A phenylalanine on a beta strand, with a methionine next to it on the same face of the sheet, marks the centre of this binding site. The target is a DUF3168 domain-containing protein from Hyphomicrobiales, and the binder is a 76-residue minibinder. All structures and outcomes here come from a prediction model rather than measurement, so real binding may differ.

Target sequence: MASPDLELQGAIVAHLKNYAPLTALVGQKIYDRPPATAQEPYVDIGEAQCLRADAECVDGQEVYLTLHAWSTYAGGFMEVKQVADAVVQALHQYPLVLPTNRLVSINHRNTMTFRDPDGITSHAAIRFIAFTERL

Starting binder: HHISKALLKELLEIFKPIIRHALRKGKKRIAKEFEVDDDDEEIEKFKGFIQIELNNGDEEENLKKVEKVLKKKYLN

The two are predicted to dock like this:
Amino acid sequence: MASPDLELQGAIVAHLKNYAPLTALVGQKIYDRPPATAQEPYVDIGEAQCLRADAECVDGQEVYLTLHAWSTYAGGFMEVKQVADAVVQALHQYPLVLPTNRLVSINHRNTMTFRDPDGITSHAAIRFIAFTERL
Amino acid sequence: HHISKALLKELLEIFKPIIRHALRKGKKRIAKEFEVDDDDEEIEKFKGFIQIELNNGDEEENLKKVEKVLKKKYLN
Repeated sequence: MASPDLELQGAIVAHLKNYAPLTALVGQKIYDRPPATAQEPYVDIGEAQCLRADAECVDGQEVYLTLHAWSTYAGGFMEVKQVADAVVQALHQYPLVLPTNRLVSINHRNTMTFRDPDGITSHAAIRFIAFTERL
Repeated sequence: HHISKALLKELLEIFKPIIRHALRKGKKRIAKEFEVDDDDEEIEKFKGFIQIELNNGDEEENLKKVEKVLKKKYLN
């Protein structure tokens, strides 16, 4: 039985690479581990943290996910916010199909924005909570 | 301003890739203005700032520096 966080990360990457509003912004630059040559804008899949969410008659897990958008757009924070919004649109309450687990729900929690004082690099941490169930 | 222990843990998970990004770019320090803009009804918006000098190539040491600064500045 594969771990639900690994299945979810794989399903997320595949979905994002096929989600036109996002790929219009970043192309196929959706990485598990961005290469040293990665050029902004791009999306980076952070590590998932899986917590058990066992209840009577339910064998499930809570999966906390953070995805990262990076931008060096000179016109301010518009680009990183556009990328983050596209990621949220792609994933919030989307019924991803997992290989062995069932996705019960995935919801956007919040987005944190980070910027250098010089305004060149912008970063959004886009956080989700998912609930999965073993089949 | 204060942050919870739970928010501190989440910030540290986010700062790990920030440090990795900075080290990959060859930077000697990070300086970040940050804002938590949360749709969760329990958390108000929070703004903060952090600056640290980076040790070359050691992500874990740099993350410990971030933790120390955030704890000193925002946890208490």

The binder's first helix lies across the sheet, with L11, I14, F15 and I18 covering the patch around target F114 and M112. Its first strand pairs with the target's backbone at T113 and R115. Each round edits the parent, meaning the best design so far, and edited residues are always the binder's.

Round 1 tries K32Y in the first strand, where the lysine lies against target F114 and forms a salt bridge with target D116. Computed binding goes down. The tyrosine rests on target F114, R115 and D116, and binder R29 finds a salt bridge to target D118. These gains apparently cannot make up for losing the positive charge beside D116, so K32 stays.

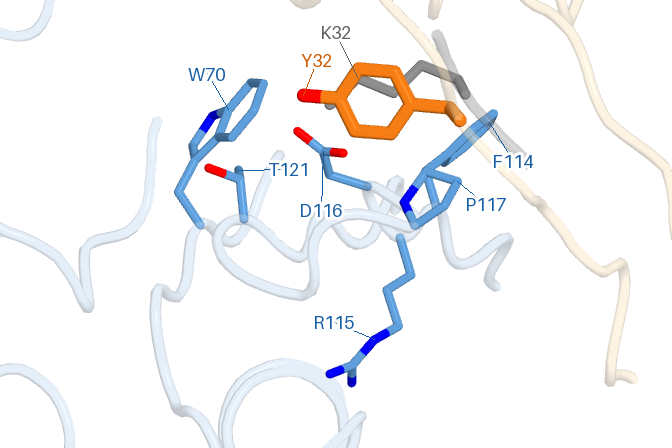
K32Y near target F114, R115 and D116, with the old side chain in gray, the new one in orange and target residues in blue. Each close-up shows one of several predicted models, with close polar atoms joined by dashes; the discussion ignores those that don't recur across predictions.

Round 2 makes H1Q at the N-terminus, where the histidine has no lasting contact with the target. Predicted binding is improved, and the edit is carried forward. The glutamine makes no lasting contact either, so the interface offers no explanation.

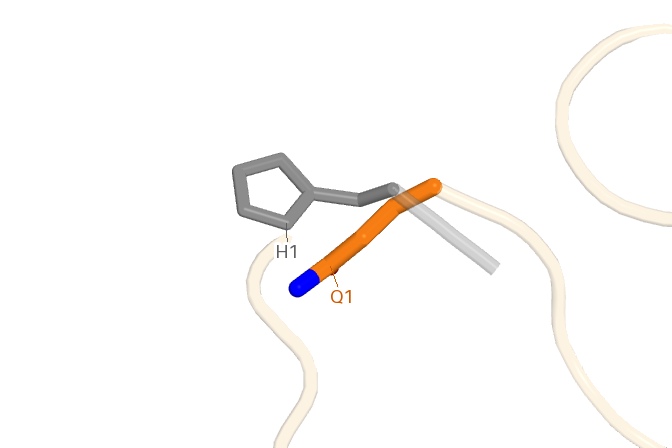
H1Q, with no target residue near enough to draw.

Round 3 combines L7F, R24W and V36Q. In the parent, L7 grazes target M112 and V36 packs against it, while R24 lies on target P34 and A36 and hydrogen-bonds to target Y42. Computed binding goes down sharply, and the edits are dropped. The binder can no longer be placed reliably, so there are no new contacts to read. Losing the arginine's hydrogen bond or putting a polar amide against the methionine could each hurt, but the edits cannot be separated.

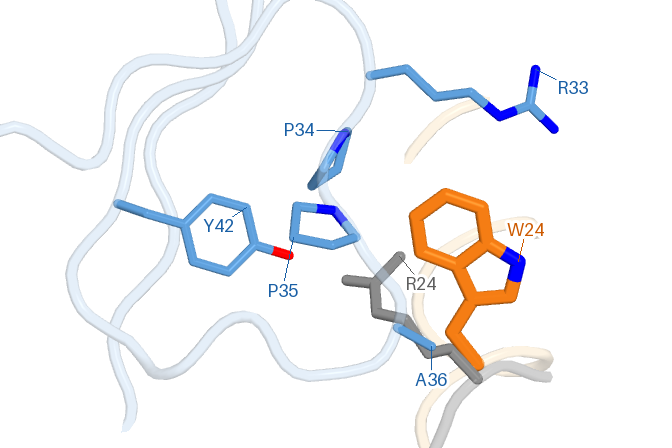
R24W beside target P34, A36 and Y42.

In round 4 the edit is P17G, at a helix position that sits against target H68. Predicted binding is reduced, so the parent stands. Glycine only brushes target H68 and W70, although binder E10 gains packing on target R127. Removing the side chain probably leaves this spot underfilled, and glycine's flexibility may also loosen the helix.

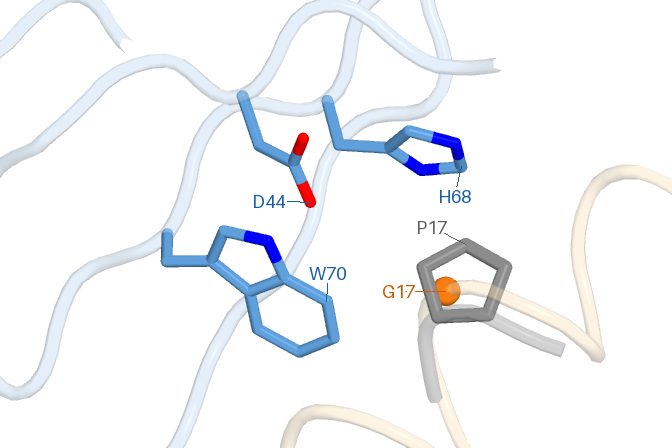
P17G facing target D44, H68 and W70.

Round 5 tests E33D, shortening a strand residue whose backbone hydrogen-bonds to that of target R115. Predicted binding is essentially unchanged, and E33 is retained. Aspartate keeps the bond, as one would expect of a main-chain interaction. Binder I14 and I18 lose their respective contacts with target H68 and W70 at little apparent net cost.

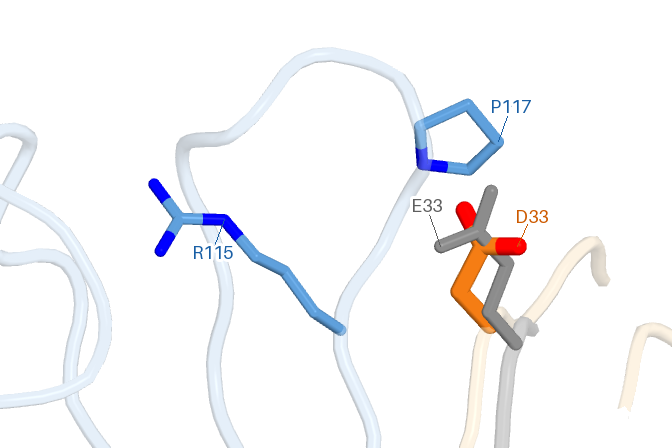
E33D next to target R115 and P117.

Round 6 returns to the proline on target H68 with P17Y. Computed binding goes up, making this the new parent. The tyrosine keeps the H68 contact, reaches target G46 and hydrogen-bonds to the backbone of target E47. Nearby packing shifts too: binder L11 gains target F114, while binder I14 and I18 let go of target H68 and W70. Taken with the glycine result, this suggests a space that rewards a larger side chain, with the ring covering the surface and the hydroxyl able to reach exposed backbone.

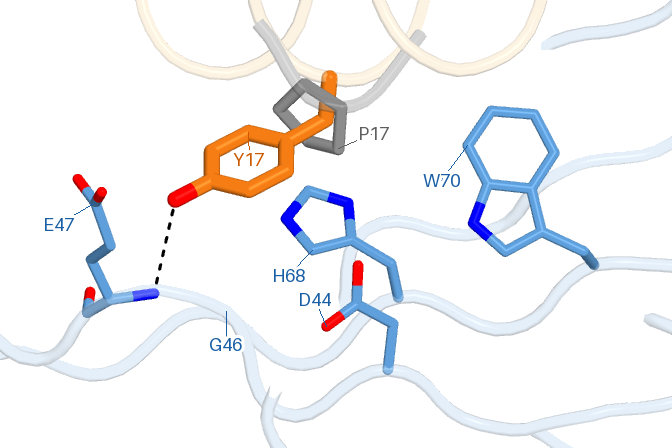
P17Y among target G46, E47, H68 and W70.

Round 7 introduces F34M, where the strand's phenylalanine packs against target F114. Predicted binding is reduced, and the edit is set aside. Methionine still touches F114, but binder I14 loses target M112. A rigid ring may support this hydrophobic cluster better than a flexible chain does.

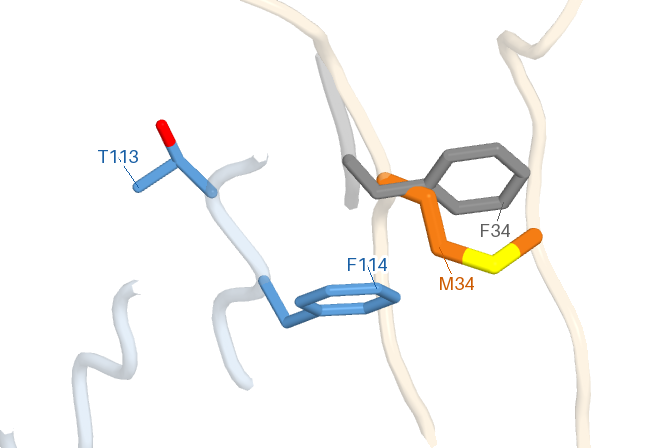
F34M alongside target T113 and F114.

Round 8 changes the helix with E10F, E13R and K25R. E10 forms salt bridges with target R109 and R127, E13 lightly touches target Q49 and R127, and K25 pairs with target E40. Predicted binding is greatly reduced, so none is kept. The model finds no dependable arrangement for the complex. Removing acids and adding an arginine near the target's own arginines could be unfavorable, though no single edit can be blamed.

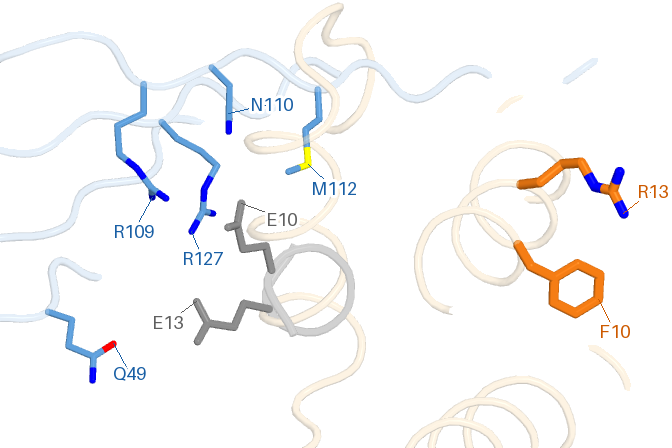
E10F and E13R near target Q49, R109 and R127, with the variant overlaid on the parent's pose.

Round 9 tries A31E, at a strand alanine resting on target P117. Computed binding holds about level, and the alanine stays. Glutamate makes the same contact, perhaps using the base of its side chain while the charge points into solvent.

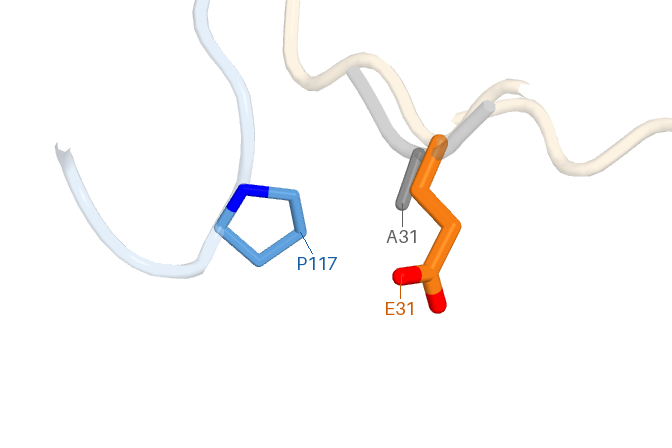
A31E against target P117.

Round 10 brings together E13D, A31V and K32R. E13 skims target Q49 and R127, A31 sits on target P117, and K32 engages target F114 and D116. Computed binding goes down, leaving the parent in place. D13 just reaches Q49, V31 keeps P117, and binder Y17 adds target D44, but R32 only grazes its neighbors and forms no salt bridge. That loss echoes round 1 and suggests that a positive charge also needs to fit, although the other edits may contribute.

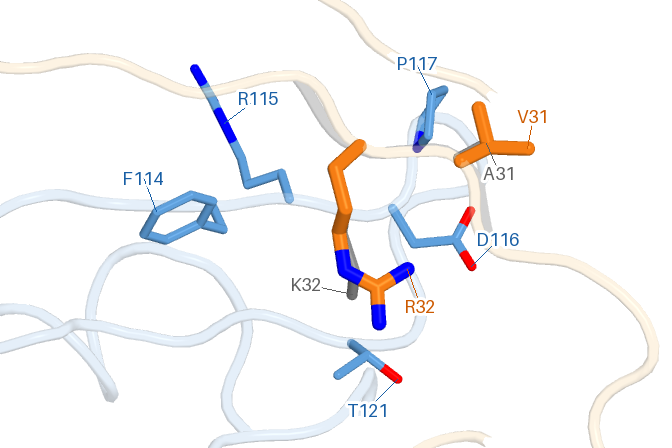
K32R and A31V around target F114, D116 and P117.

Round 11 applies E10Q, E13H and F34M. E10 bridges to target R109 and R127, E13 makes glancing contact with target Q49 and R127, and F34 lies on target F114. Predicted binding is improved, and all three edits enter the parent. Q10 gives up the salt bridges for a hydrogen bond to target N110 and packing on target M112. H13 settles against Q49, M34 stays on F114, and binder I43 gains contact with N110.

Since F34M alone was unfavorable, the gain plausibly comes from one or both helix edits, or from how the three fit together. Exposed salt bridges pay a price for shedding water, so neutral side chains that pack closely can compete with them.

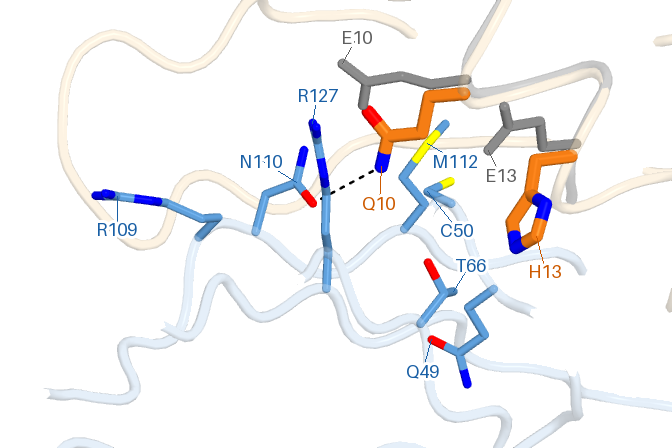
E10Q and E13H with target Q49, N110, M112 and R127.

Round 12 consists of H21R, D39N and E61A. H21 hydrogen-bonds to target E40 and leans on target W70. The loop residue D39 brushes target H108, N110 and T111, while E61 in the second helix has no regular partner on the target. Computed binding goes down, and the set is discarded.

R21 keeps W70, forms a salt bridge with E40 and hydrogen-bonds to target Y42. N39 grazes target H108 and R109, and A61 stays out of contact. Binder D40 gains a salt bridge to target R109, while binder I43 loses target N110. The arginine looks well connected, so the cost may lie in the loop, but this round cannot settle that.

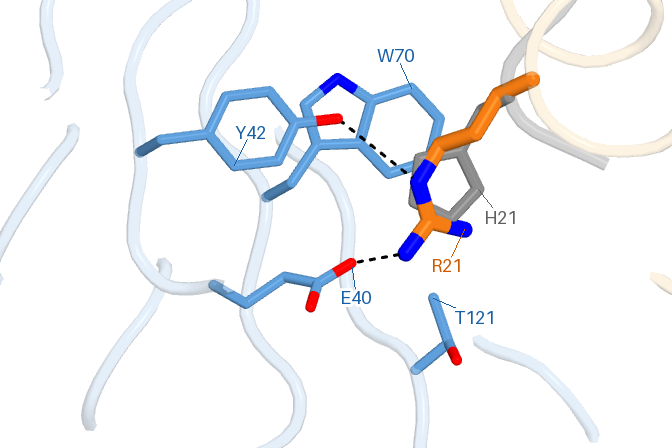
H21R beside target E40, Y42 and W70.

Round 13 places E33W at the strand position paired with the backbone of target R115. Computed binding goes down steeply, and E33 stays. The backbone bond survives, the tryptophan packs against target P117, and binder K25 gains a hydrogen bond to the backbone of target A38. However, binder K32 loses its salt bridge to target D116, and binder I43 leaves target N110. Because aspartate was tolerated here, the likely trouble is a bulky ring disturbing the neighboring lysine.

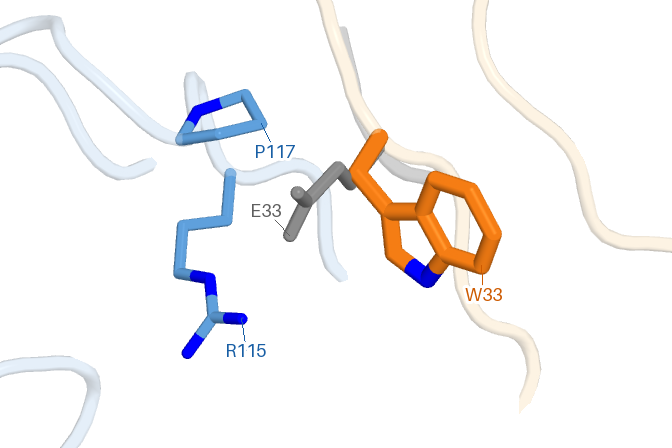
E33W near target R115 and P117.

Round 14 groups L7F, H21L and E33M. L7 packs against target M112, H21 contacts target E40 and W70, and E33 pairs with the backbone of target R115. Predicted binding is reduced by a wide margin, and the parent is kept. No trustworthy pose emerges. Leucine cannot replace the histidine's hydrogen bond, and L7F was also part of round 3, but neither suspect has been tested alone.

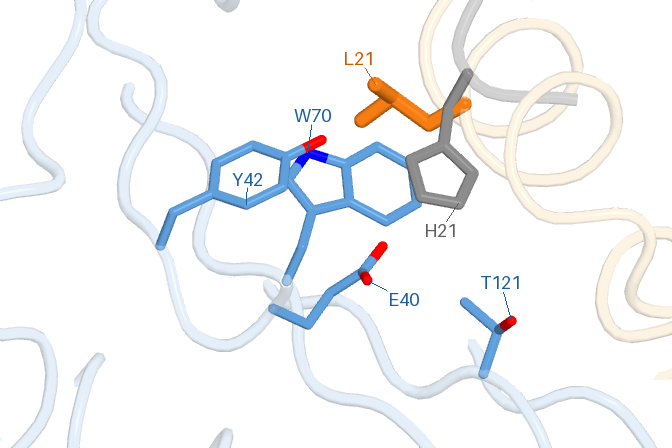
H21L near target E40, Y42 and W70, with the variant superimposed on the parent's pose.

Round 15 makes R24H, K25R and D40E. R24 touches target A36 and hydrogen-bonds to target Y42, K25 pairs with target E40, and binder D40 has no persistent contact. Computed binding goes far down, so these edits are left behind. The binder's placement is too uncertain to yield contacts. Histidine may lack the arginine's reach, and K25R also featured in round 8, but the cause remains unresolved.

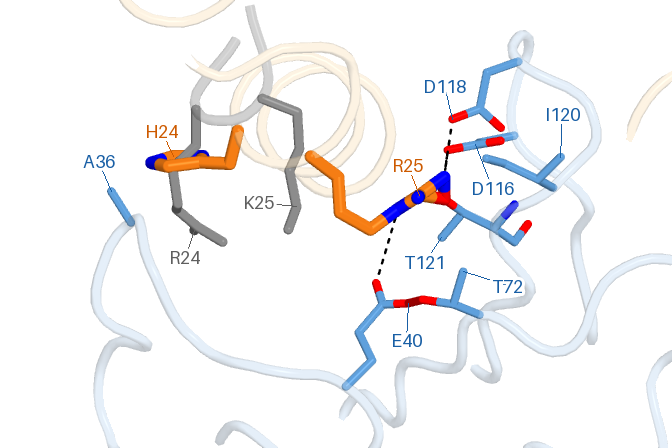
K25R and R24H with target A36, E40 and D116.

Round 16 takes D39N by itself, at the loop aspartate that lightly touches target H108, N110 and T111. Predicted binding is reduced, and D39 remains. The asparagine has no stable contact, and binder I43 again loses target N110 as binder D40 pairs with target R109. New packing of binder Y17 on target E47 and binder R24 on target P34 does not compensate. The aspartate may help position the loop, and its loss could account for the result of round 12.

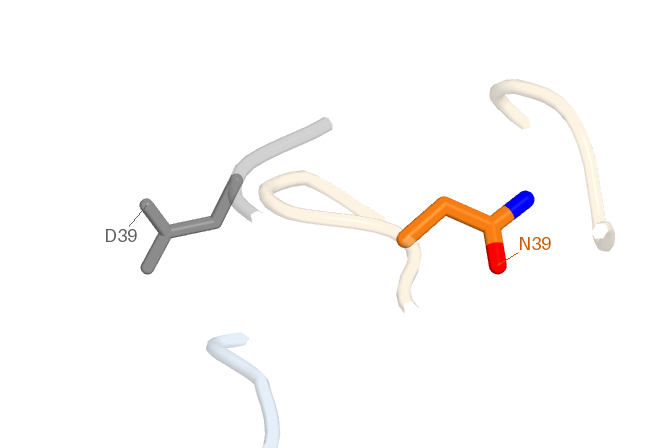
D39N with the parent laid onto the new pose and no target residue close enough to show.

Round 17 tests K32Q, at the lysine that lies on target F114 and pairs with target D116. Predicted binding is strongly reduced, and the lysine is kept. Glutamine preserves the F114 packing but cannot form the salt bridge. Binder K27 picks up D116 instead, and binder E33 replaces A31 against target P117. Tyrosine, arginine and glutamine variants all lose the bridge from position 32, which suggests that both lysine's charge and its shape matter.

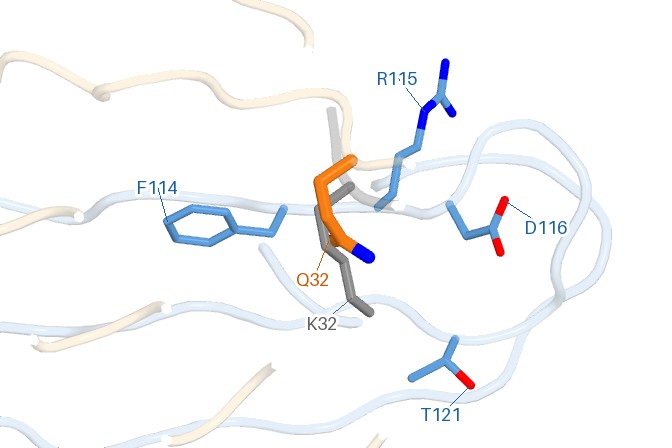
K32Q next to target F114, R115 and D116.

The best design overall is the one from round 11, carrying H1Q, E10Q, E13H, P17Y and F34M. Its predicted binding is greatly improved over the start, and its interface is modelled with confidence.

Final binder: QHISKALLKQLLHIFKYIIRHALRKGKKRIAKEMEVDDDDEEIEKFKGFIQIELNNGDEEENLKKVEKVLKKKYLN

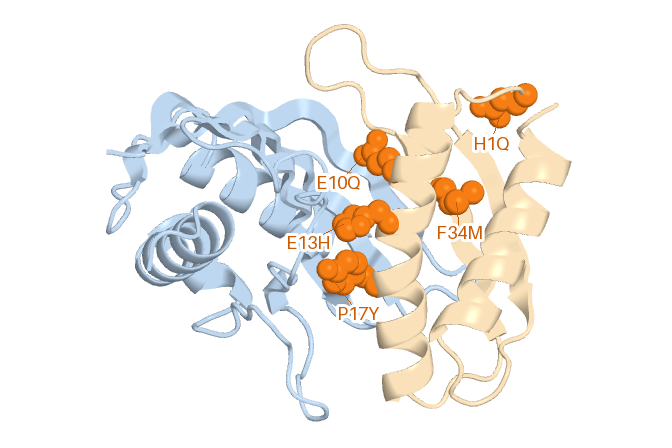
The final complex, with the target in pale blue, the binder in pale orange and side chains that differ from the start as orange spheres.

Against this target, the predictions favor a hydrophobic cover over target M112 and F114, supplied here by binder L7, L11, I14, F15, I18, M34 and V36. Phenylalanine did better than methionine at 34 when compared directly. Beside that core, binder positions 33, 35 and 37 pair through their backbones with target R115, T113 and T111.

The clearest side-chain preferences are lysine at 32, to reach target D116, and tyrosine at 17, to cover target G46 and H68 and bond to the backbone of target E47. Glutamine at 10 and histidine at 13 are supported only as part of a combination. Binder H21, R24 and K25 provide polar contacts to target E40 and Y42 and seem worth preserving, though they were only edited in groups.

The predictions argue against replacing K32, putting glycine at 17 or tryptophan at 33, and swapping D39 for asparagine. Several of these edits add contacts while computed binding goes down, so weigh any new contact against what it displaces.